Engineer: This site mixes exposed strand backbone, charged side chains and small nonpolar patches, so a binder has to bury the greasy parts while satisfying the polar ones. The target is a bacterial DUF2171 domain-containing protein: MSDVSKVREHMDVISSDHKSVGKVDHLDGAKIKLTRQSSPDGEHHHFIPTTWIGRVDQHVHLNRTGADVTAHWEHEARSAVQSR

The starting binder is a nanobody: QVQLVESGGGSVQAGGSLRLSCAASGSFSSLKLFGWFRQAPGKEREGVAALMSRSGFTYYADSVKGRFTVSLDNAKNTVYLQMNSLKPEDTALYYCAAIKTALLVGIDPEDYAYWGQGTQVTVSA

Co-folded model of the target and the binder:
């Protein structure tokens, strides 16, 4: 909870098993929006809940494994993204 | 069938630079994640750098961050590791590795399926 205030744009987001989940684009309410380049195809934002934050230092460290992240992260719909 | 062949290793004095190449043959376009690994005598193989081919996203071990750069040339089916500001502790056998499916970038050798035979890098004081 208190560590959410330390989250900054461009910080690396690291899973509990030390995989790079991506880089922070910005906070969007109770979610972290990850940059498009962070996605496997380089074209989509993913969102992860701030409740997955374990700690924040130079990086955002999650309390979820990479497999858990990719199984449950939210994918921003392309039509919603295009409305920006 | 994917084959990976490293080249560009050699001997260099501390502070010097080398560029390693990893040529991939066969189904190069099917490879999604590329990694560079190294193994010093008596030590376990460790991850150095990785690159997701489609997005260009990269990840580095802390020990090489700012000194090493991984890159990809799709036209030549080749992955590069530019190594600058080399130190004696960088001495190792360097491997190129790859896998066809990945969602996240990581440098754990257990996640990689295809491996080269390695190229030796020796950094003298």
């Amino acid at each position: 909870m208190s560590d959410v205030s330390k989250v900054r744009e461009h910080m690396d987001v690291i899973s509990s098993d030390h995989k790079s989940v991506g880089k922070v684009d910005h906070l969007d309410g109770a979610k972290i929006k990850l940059t498009r380049q962070s996605s496997p195809d380089g074209e989509h934002h993913h969102f992860i809940p701030t409740t997955w934050i374990g700690r924040v230092d130079q990086h955002v460290h999650l309390n979820r494994t990479g497999a858990d992240v990719t199984a449950h992260w939210e994918h921003e719909a392309r039509s919603a993204v295009q409305s920006r | 069938q994917v084959q990976l062949v490293e080249s560009g290793g050699g001997s260099v004095q501390a502070g010097g630079s080398l560029r390693l190449s990893c040529a991939a043959s066969g189904s190069f376009s099917s490879l999604k994640l590329f990694g560079w690994f190294r193994q010093a005598p008596g030590k376990e193989r460790e991850g150095v750098a990785a690159l997701m081919s489609r997005s260009g996203f990269t990840y580095y071990a802390d020990s090489v961050k700012g000194r090493f750069t991984v890159s990809l040339d799709n036209a030549k089916n080749t992955v590069y590791l530019q190594m600058n500001s080399l130190k004696p502790e960088d001495t190792a056998l360097y491997y190129c590795a790859a896998i066809k499916t990945a969602l996240l970038v990581g440098i754990d050798p257990e996640d990689y399926a295809y491996w080269g035979q390695g190229t030796q890098v020796t950094v003298s004081a």

Numbering runs sequentially along each chain, with no antibody scheme. How do they meet?

Analyst: The binder's CDR2 lies against target G22, K23, Q37 and S38, while CDR3 reaches target K19 to V21, P40, G66, T70 and W73. Every structure and outcome here is computed, and none is measured.

Engineer: What does the first round, V105→A in CDR3, do?

Analyst: It comes out ahead in the prediction and becomes the working design. The backbone hydrogen bond to target S20 survives the shorter side chain, and binder F57 now touches S20 too, perhaps through closer seating.

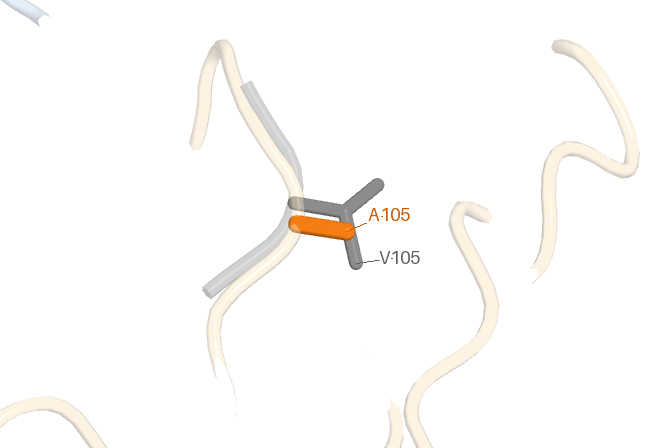
V105→A, old side chain gray and new orange; target residues, blue in close-ups, are too distant to be drawn here. The close-ups each come from a single predicted structure, whose polar contacts are dashed; the description keeps to bonds found in a majority of the models.

Engineer: And next door, G106→Y?

Analyst: It falls far behind in the prediction and is dropped. Glycine only grazes target K19, and with tyrosine the binder has no reliable placement. Bulk or lost flexibility may trouble this version of the loop.

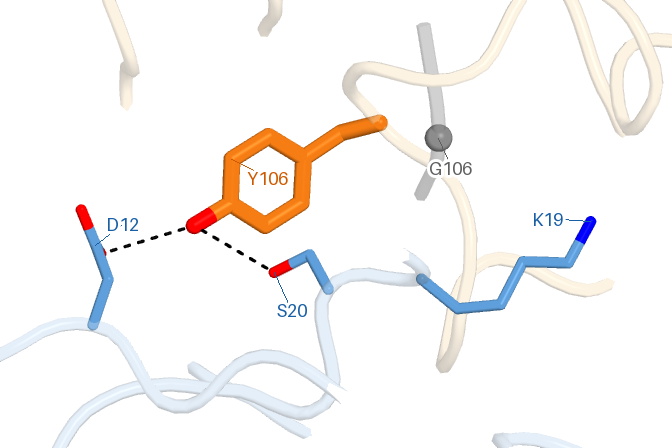
G106→Y with target D12, K19 and S20.

Engineer: What about R54→V in CDR2?

Analyst: That is predicted to improve binding, and it is kept. Both residues rest against target D41. Arginine makes no salt bridge there, so its charge may be dispensable, but the contacts don't explain the gain.

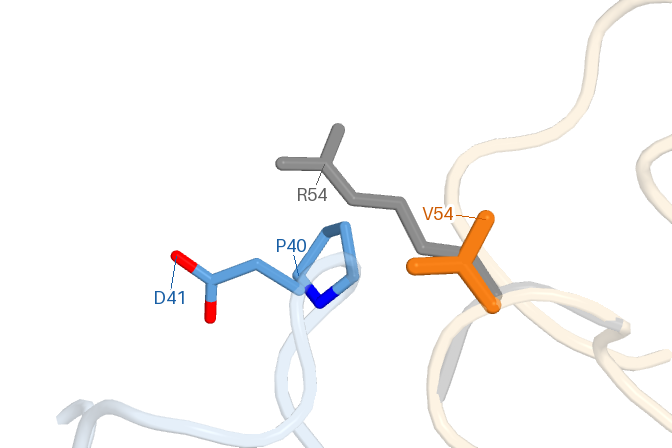
R54→V with target P40 and D41.

Engineer: With V54 in place, how does G106→Y fare?

Analyst: Again it comes out far behind in the prediction. Glycine has no lasting target contact here, and the variant gives no dependable pose to interpret.

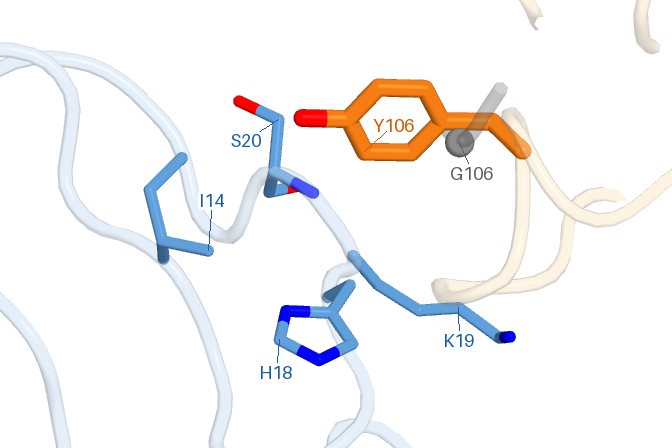
G106→Y overlaid on the earlier pose, with target I14, H18, K19 and S20.

Engineer: What of L104→I in CDR3?

Analyst: It is predicted to impair binding severely, so leucine stays. Leucine nestles among target K19, S20, V21, G66, T70 and W73, whereas isoleucine leaves the pose uncertain. Branching nearer the backbone may fit this patch poorly.

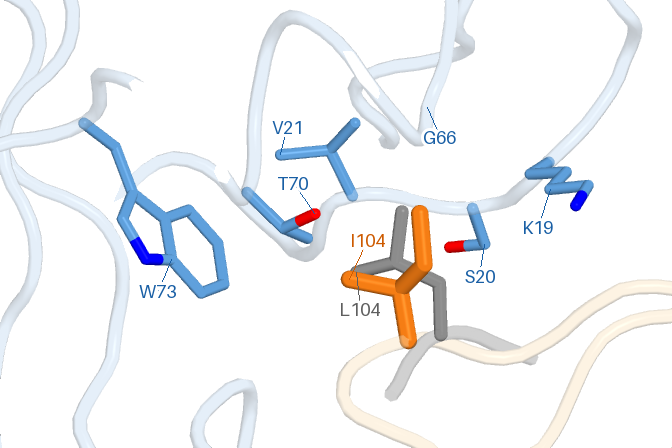
L104→I with target K19, V21, G66, T70 and W73.

Engineer: And S55→A with G56→K in CDR2?

Analyst: The pair lands far behind in the prediction and is discarded. Serine only skims target Q37 and S39 to G42, while the glycine backbone hydrogen-bonds to Q37. The variant cannot be placed reliably. Lysine might distort the turn, but neither mutation is isolated.

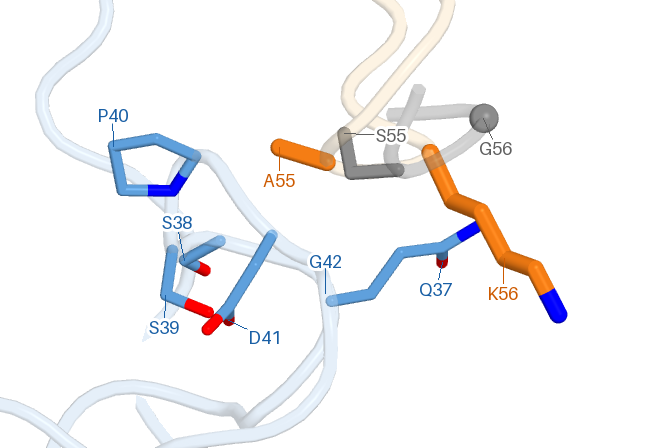
S55→A and G56→K overlaid on the earlier pose, with target Q37 to G42.

Engineer: How about F57→Y, also in CDR2?

Analyst: Predicted binding suffers greatly, and phenylalanine stays. Its ring covers target S20, G22, K23, Q37 and S38. Tyrosine yields no trustworthy pose, perhaps because its hydroxyl lacks room or a partner.

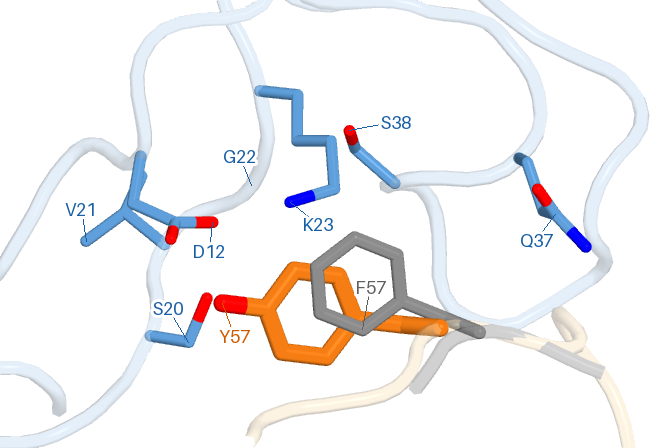
F57→Y overlaid on the earlier pose, with target S20, G22, K23, Q37 and S38.

Engineer: What if L104→I and G106→Y come together?

Analyst: They come out far behind in the prediction, as each does alone. The well-packed leucine and the contact-free glycine give way to a loop with no settled docking, so neither mutation is kept.

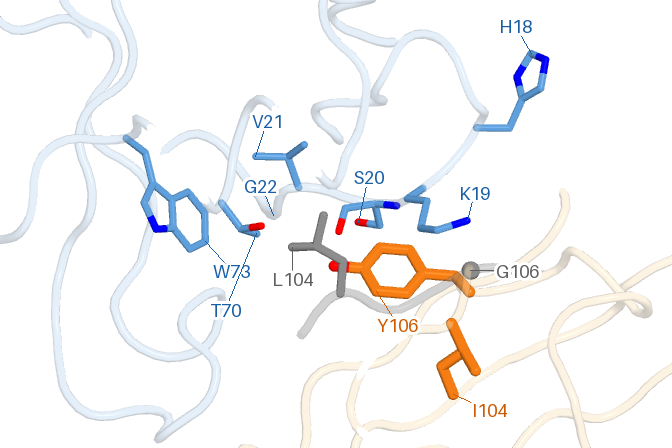
L104→I and G106→Y overlaid on the earlier pose, with target H18 to G22, T70 and W73.

Engineer: And Y59→D in CDR2?

Analyst: It is predicted to impair binding heavily and is dropped. Tyrosine lies against target I14 and S20, while aspartate leaves the placement unresolved. Losing the ring and adding negative charge near target D12 could both contribute.

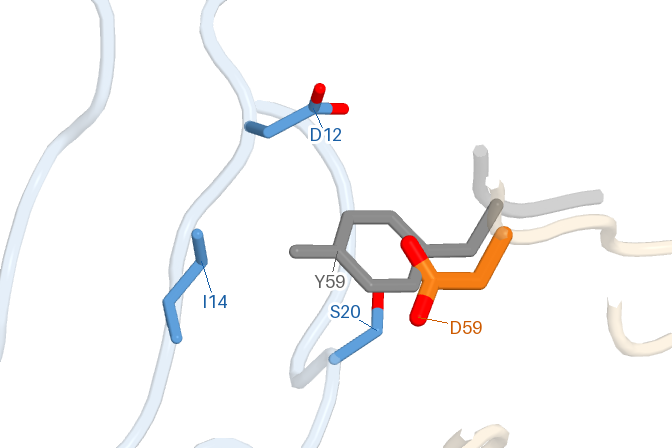
Y59→D with target D12, I14 and S20.

Engineer: What about Y59→F with L104→F?

Analyst: This round is far behind in the prediction, with no reliable pose, and is set aside. It removes a hydroxyl near target I14 and S20 and puts a rigid ring where leucine meets target V21 and W73. Either could be responsible.

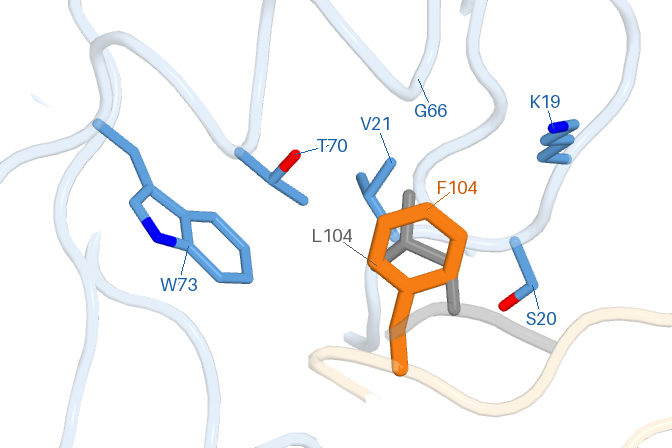
L104→F with target K19, V21, G66, T70 and W73.

Engineer: Back in CDR3, what does A105→L do?

Analyst: It is predicted to impair binding sharply, so alanine stays. Leucine keeps the backbone bond to target S20 and adds packing there, but binder L104 loses S20 and binder G56 loses its bond to target Q37. The new contact seems to cost fit elsewhere.

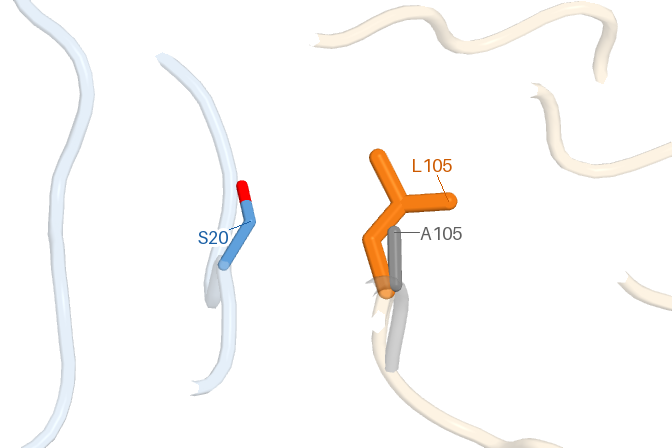
A105→L with target S20.

Engineer: And L104→I with A105→I?

Analyst: That also comes out far behind in the prediction and is dropped. Binder I105 retains the backbone bond to target S20, but position 104 no longer touches S20, and binder G56 loses its bond to target Q37. L104→I is a plausible cause, given its result alone.

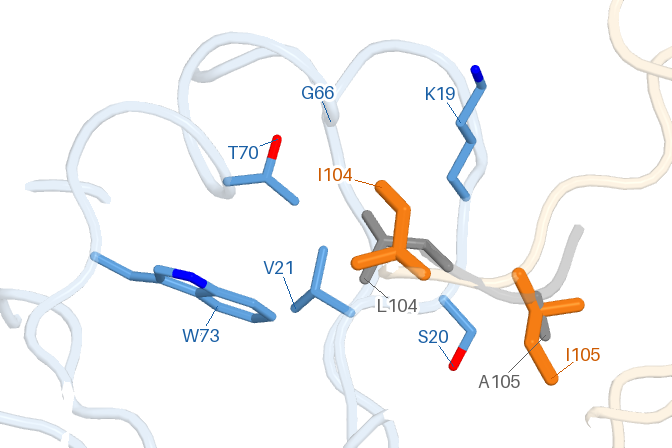
L104→I and A105→I with target K19, S20, V21, G66, T70 and W73.

Engineer: How about A105→I with G106→Y?

Analyst: Together they are predicted to improve binding, and both join the working design. Isoleucine keeps the backbone bond to target S20 and adds packing there, while tyrosine lies against target K19. Binder I107 gains target H18 and K19, and binder D108 hydrogen-bonds to H18. In exchange, binder Y59 leaves target I14 and S20, and binder L104 leaves S20. Since G106→Y alone fares so poorly, I105 apparently helps the loop accommodate the ring.

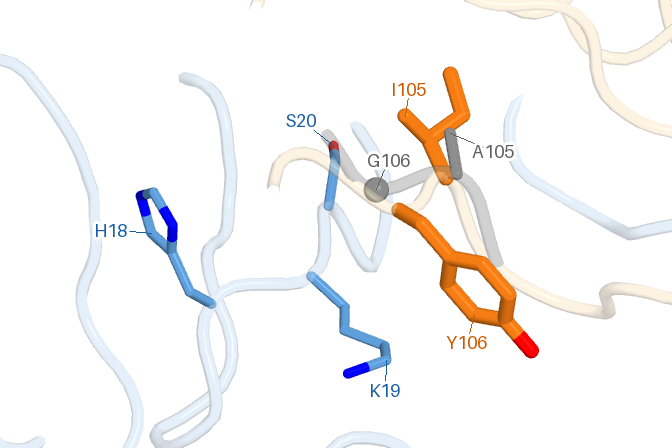
A105→I and G106→Y with target H18, K19 and S20.

Engineer: What of F57→V in CDR2 with L103→I in CDR3?

Analyst: They come out behind in the prediction and are not kept. Valine retains target Q37 but loses G22, K23 and S38, and isoleucine retains target T70 but loses P40. Binder L104 also loses target W73. A new backbone bond from binder T58 to target K23 seemingly cannot offset the thinner packing.

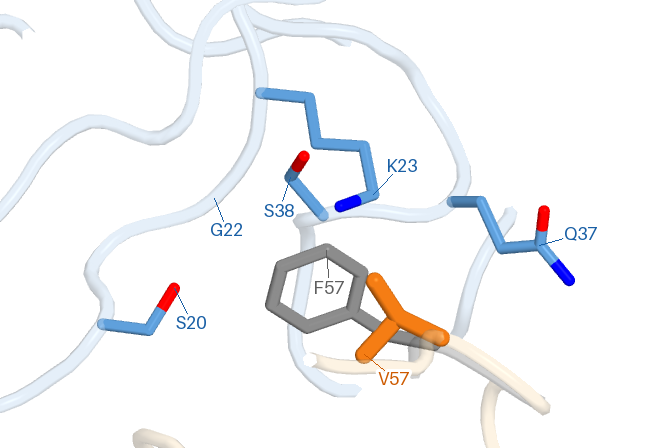
F57→V with target S20, G22, K23, Q37 and S38.

Engineer: And F57→M with Y106→W?

Analyst: The prediction puts them far behind, with no credible pose, so both are dropped. A flexible chain replaces the ring over target G22 and K23, and a larger ring replaces the one on target K19. Their effects can't be separated.

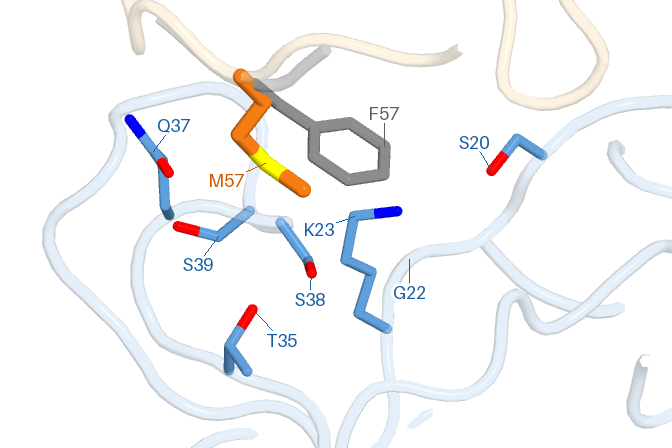
F57→M overlaid on the earlier pose, with target G22, K23, Q37 and S38.

Engineer: What does L103→A do alone?

Analyst: It is predicted to impair binding, and leucine stays. Leucine spans target P40 and T70, which alanine hardly reaches, suggesting that nonpolar reach matters here.

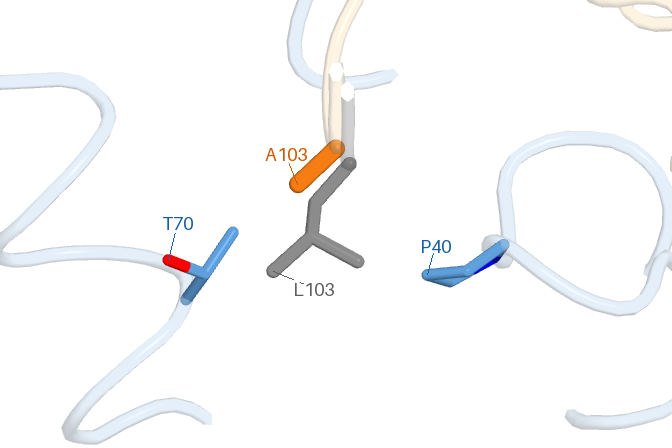
L103→A with target P40 and T70.

Engineer: And I99→V with L104→Y, both in CDR3?

Analyst: They come out ahead in the prediction and are carried forward. Neither residue at 99 has a stable target contact. Tyrosine keeps target K19, V21, G66 and T70, trades W73 for A67, and hydrogen-bonds to the A67 backbone. Binder F57 gains target V21, binder Y59 regains target S20, and binder T58 bonds to target K23, though binder S55 loses a backbone bond to target Q37. Tyrosine's bond plausibly helps, but V99 may contribute indirectly.

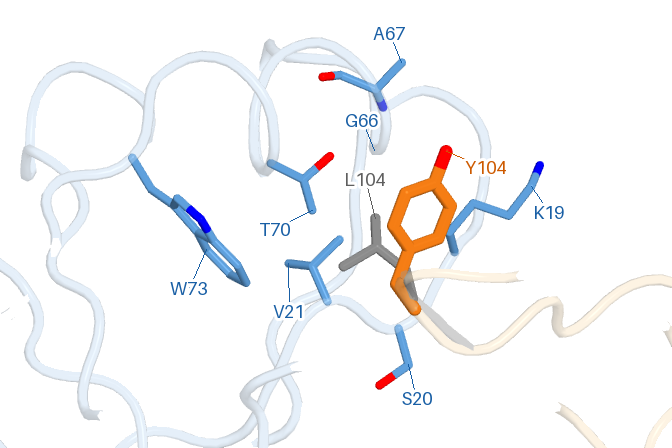
L104→Y with target K19, V21, G66, A67, T70 and W73.

Engineer: How about L103→N with I107→S, in the same loop?

Analyst: They are predicted to impair binding greatly and are discarded. Leucine covers target P40 and T70, and isoleucine covers target I14, H18, K19 and S20. The polar replacements give no secure pose, probably through lost hydrophobic burial at one or both sites.

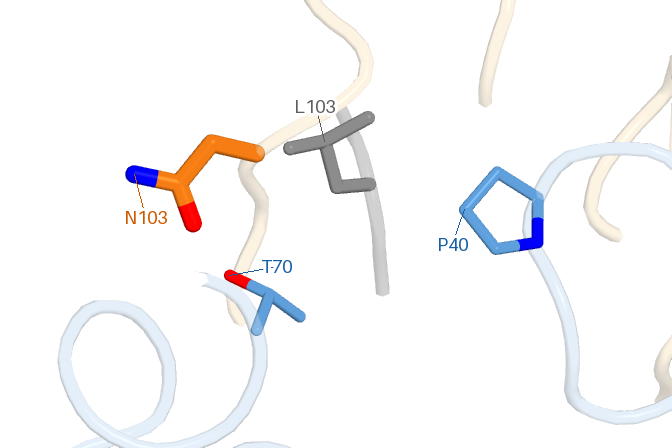
L103→N overlaid on the earlier pose, with target P40 and T70.

Engineer: And Y104→F with D111→N, also in CDR3?

Analyst: This pair falls far behind in the prediction and is dropped, its placement uncertain. It removes the hydroxyl that bonds to target A67 and the charge that pairs with target K19. Either loss might matter.

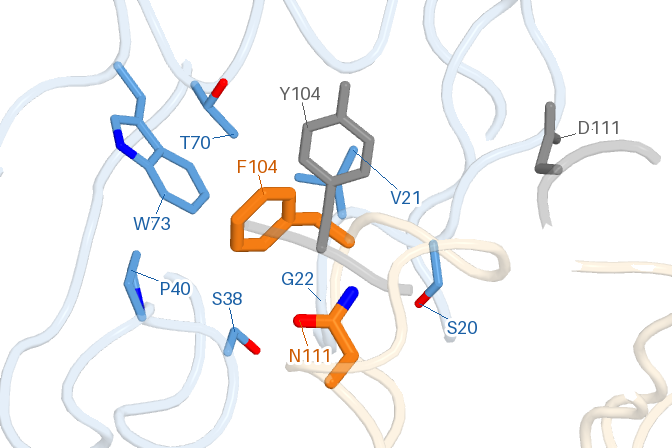
Y104→F and D111→N with target S20, V21, P40, T70 and W73.

Engineer: Which design is best overall?

Analyst: The one carrying R54→V, I99→V, L104→Y, V105→I and G106→Y, which comes out far ahead of the start in the prediction, with a confidently modelled interface: QVQLVESGGGSVQAGGSLRLSCAASGSFSSLKLFGWFRQAPGKEREGVAALMSVSGFTYYADSVKGRFTVSLDNAKNTVYLQMNSLKPEDTALYYCAAVKTALYIYIDPEDYAYWGQGTQVTVSA

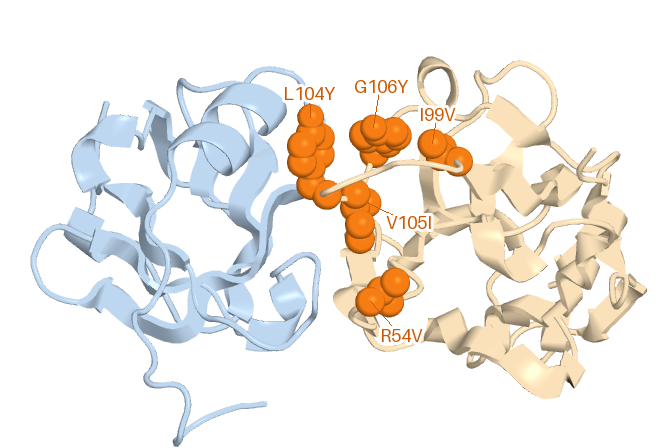
The final complex, target pale blue and binder pale orange, with side chains changed from the start as orange spheres.

Engineer: So what does this target want from a binder?

Analyst: The predictions favor a CDR3 that pairs its backbone with target S20 and surrounds that bond with packing. That means binder L103 on target P40 and T70, binder Y104 reaching the backbone of target A67, and binder I105 and Y106 together, with a nonpolar I107 over target I14 and H18. In CDR2 they favor the plain ring of F57 and the tyrosine at 59. Salt bridges persist from binder D111 to target K19 and from framework K65 to target D12, though neither is tested alone.

They disfavor shrinking binder 103, isoleucine at 104, a hydroxyl on 57, aspartate at 59, and the paired change at 55 and 56. At 105 and 106, bulk is favored only in combination, so those neighbors are best judged together.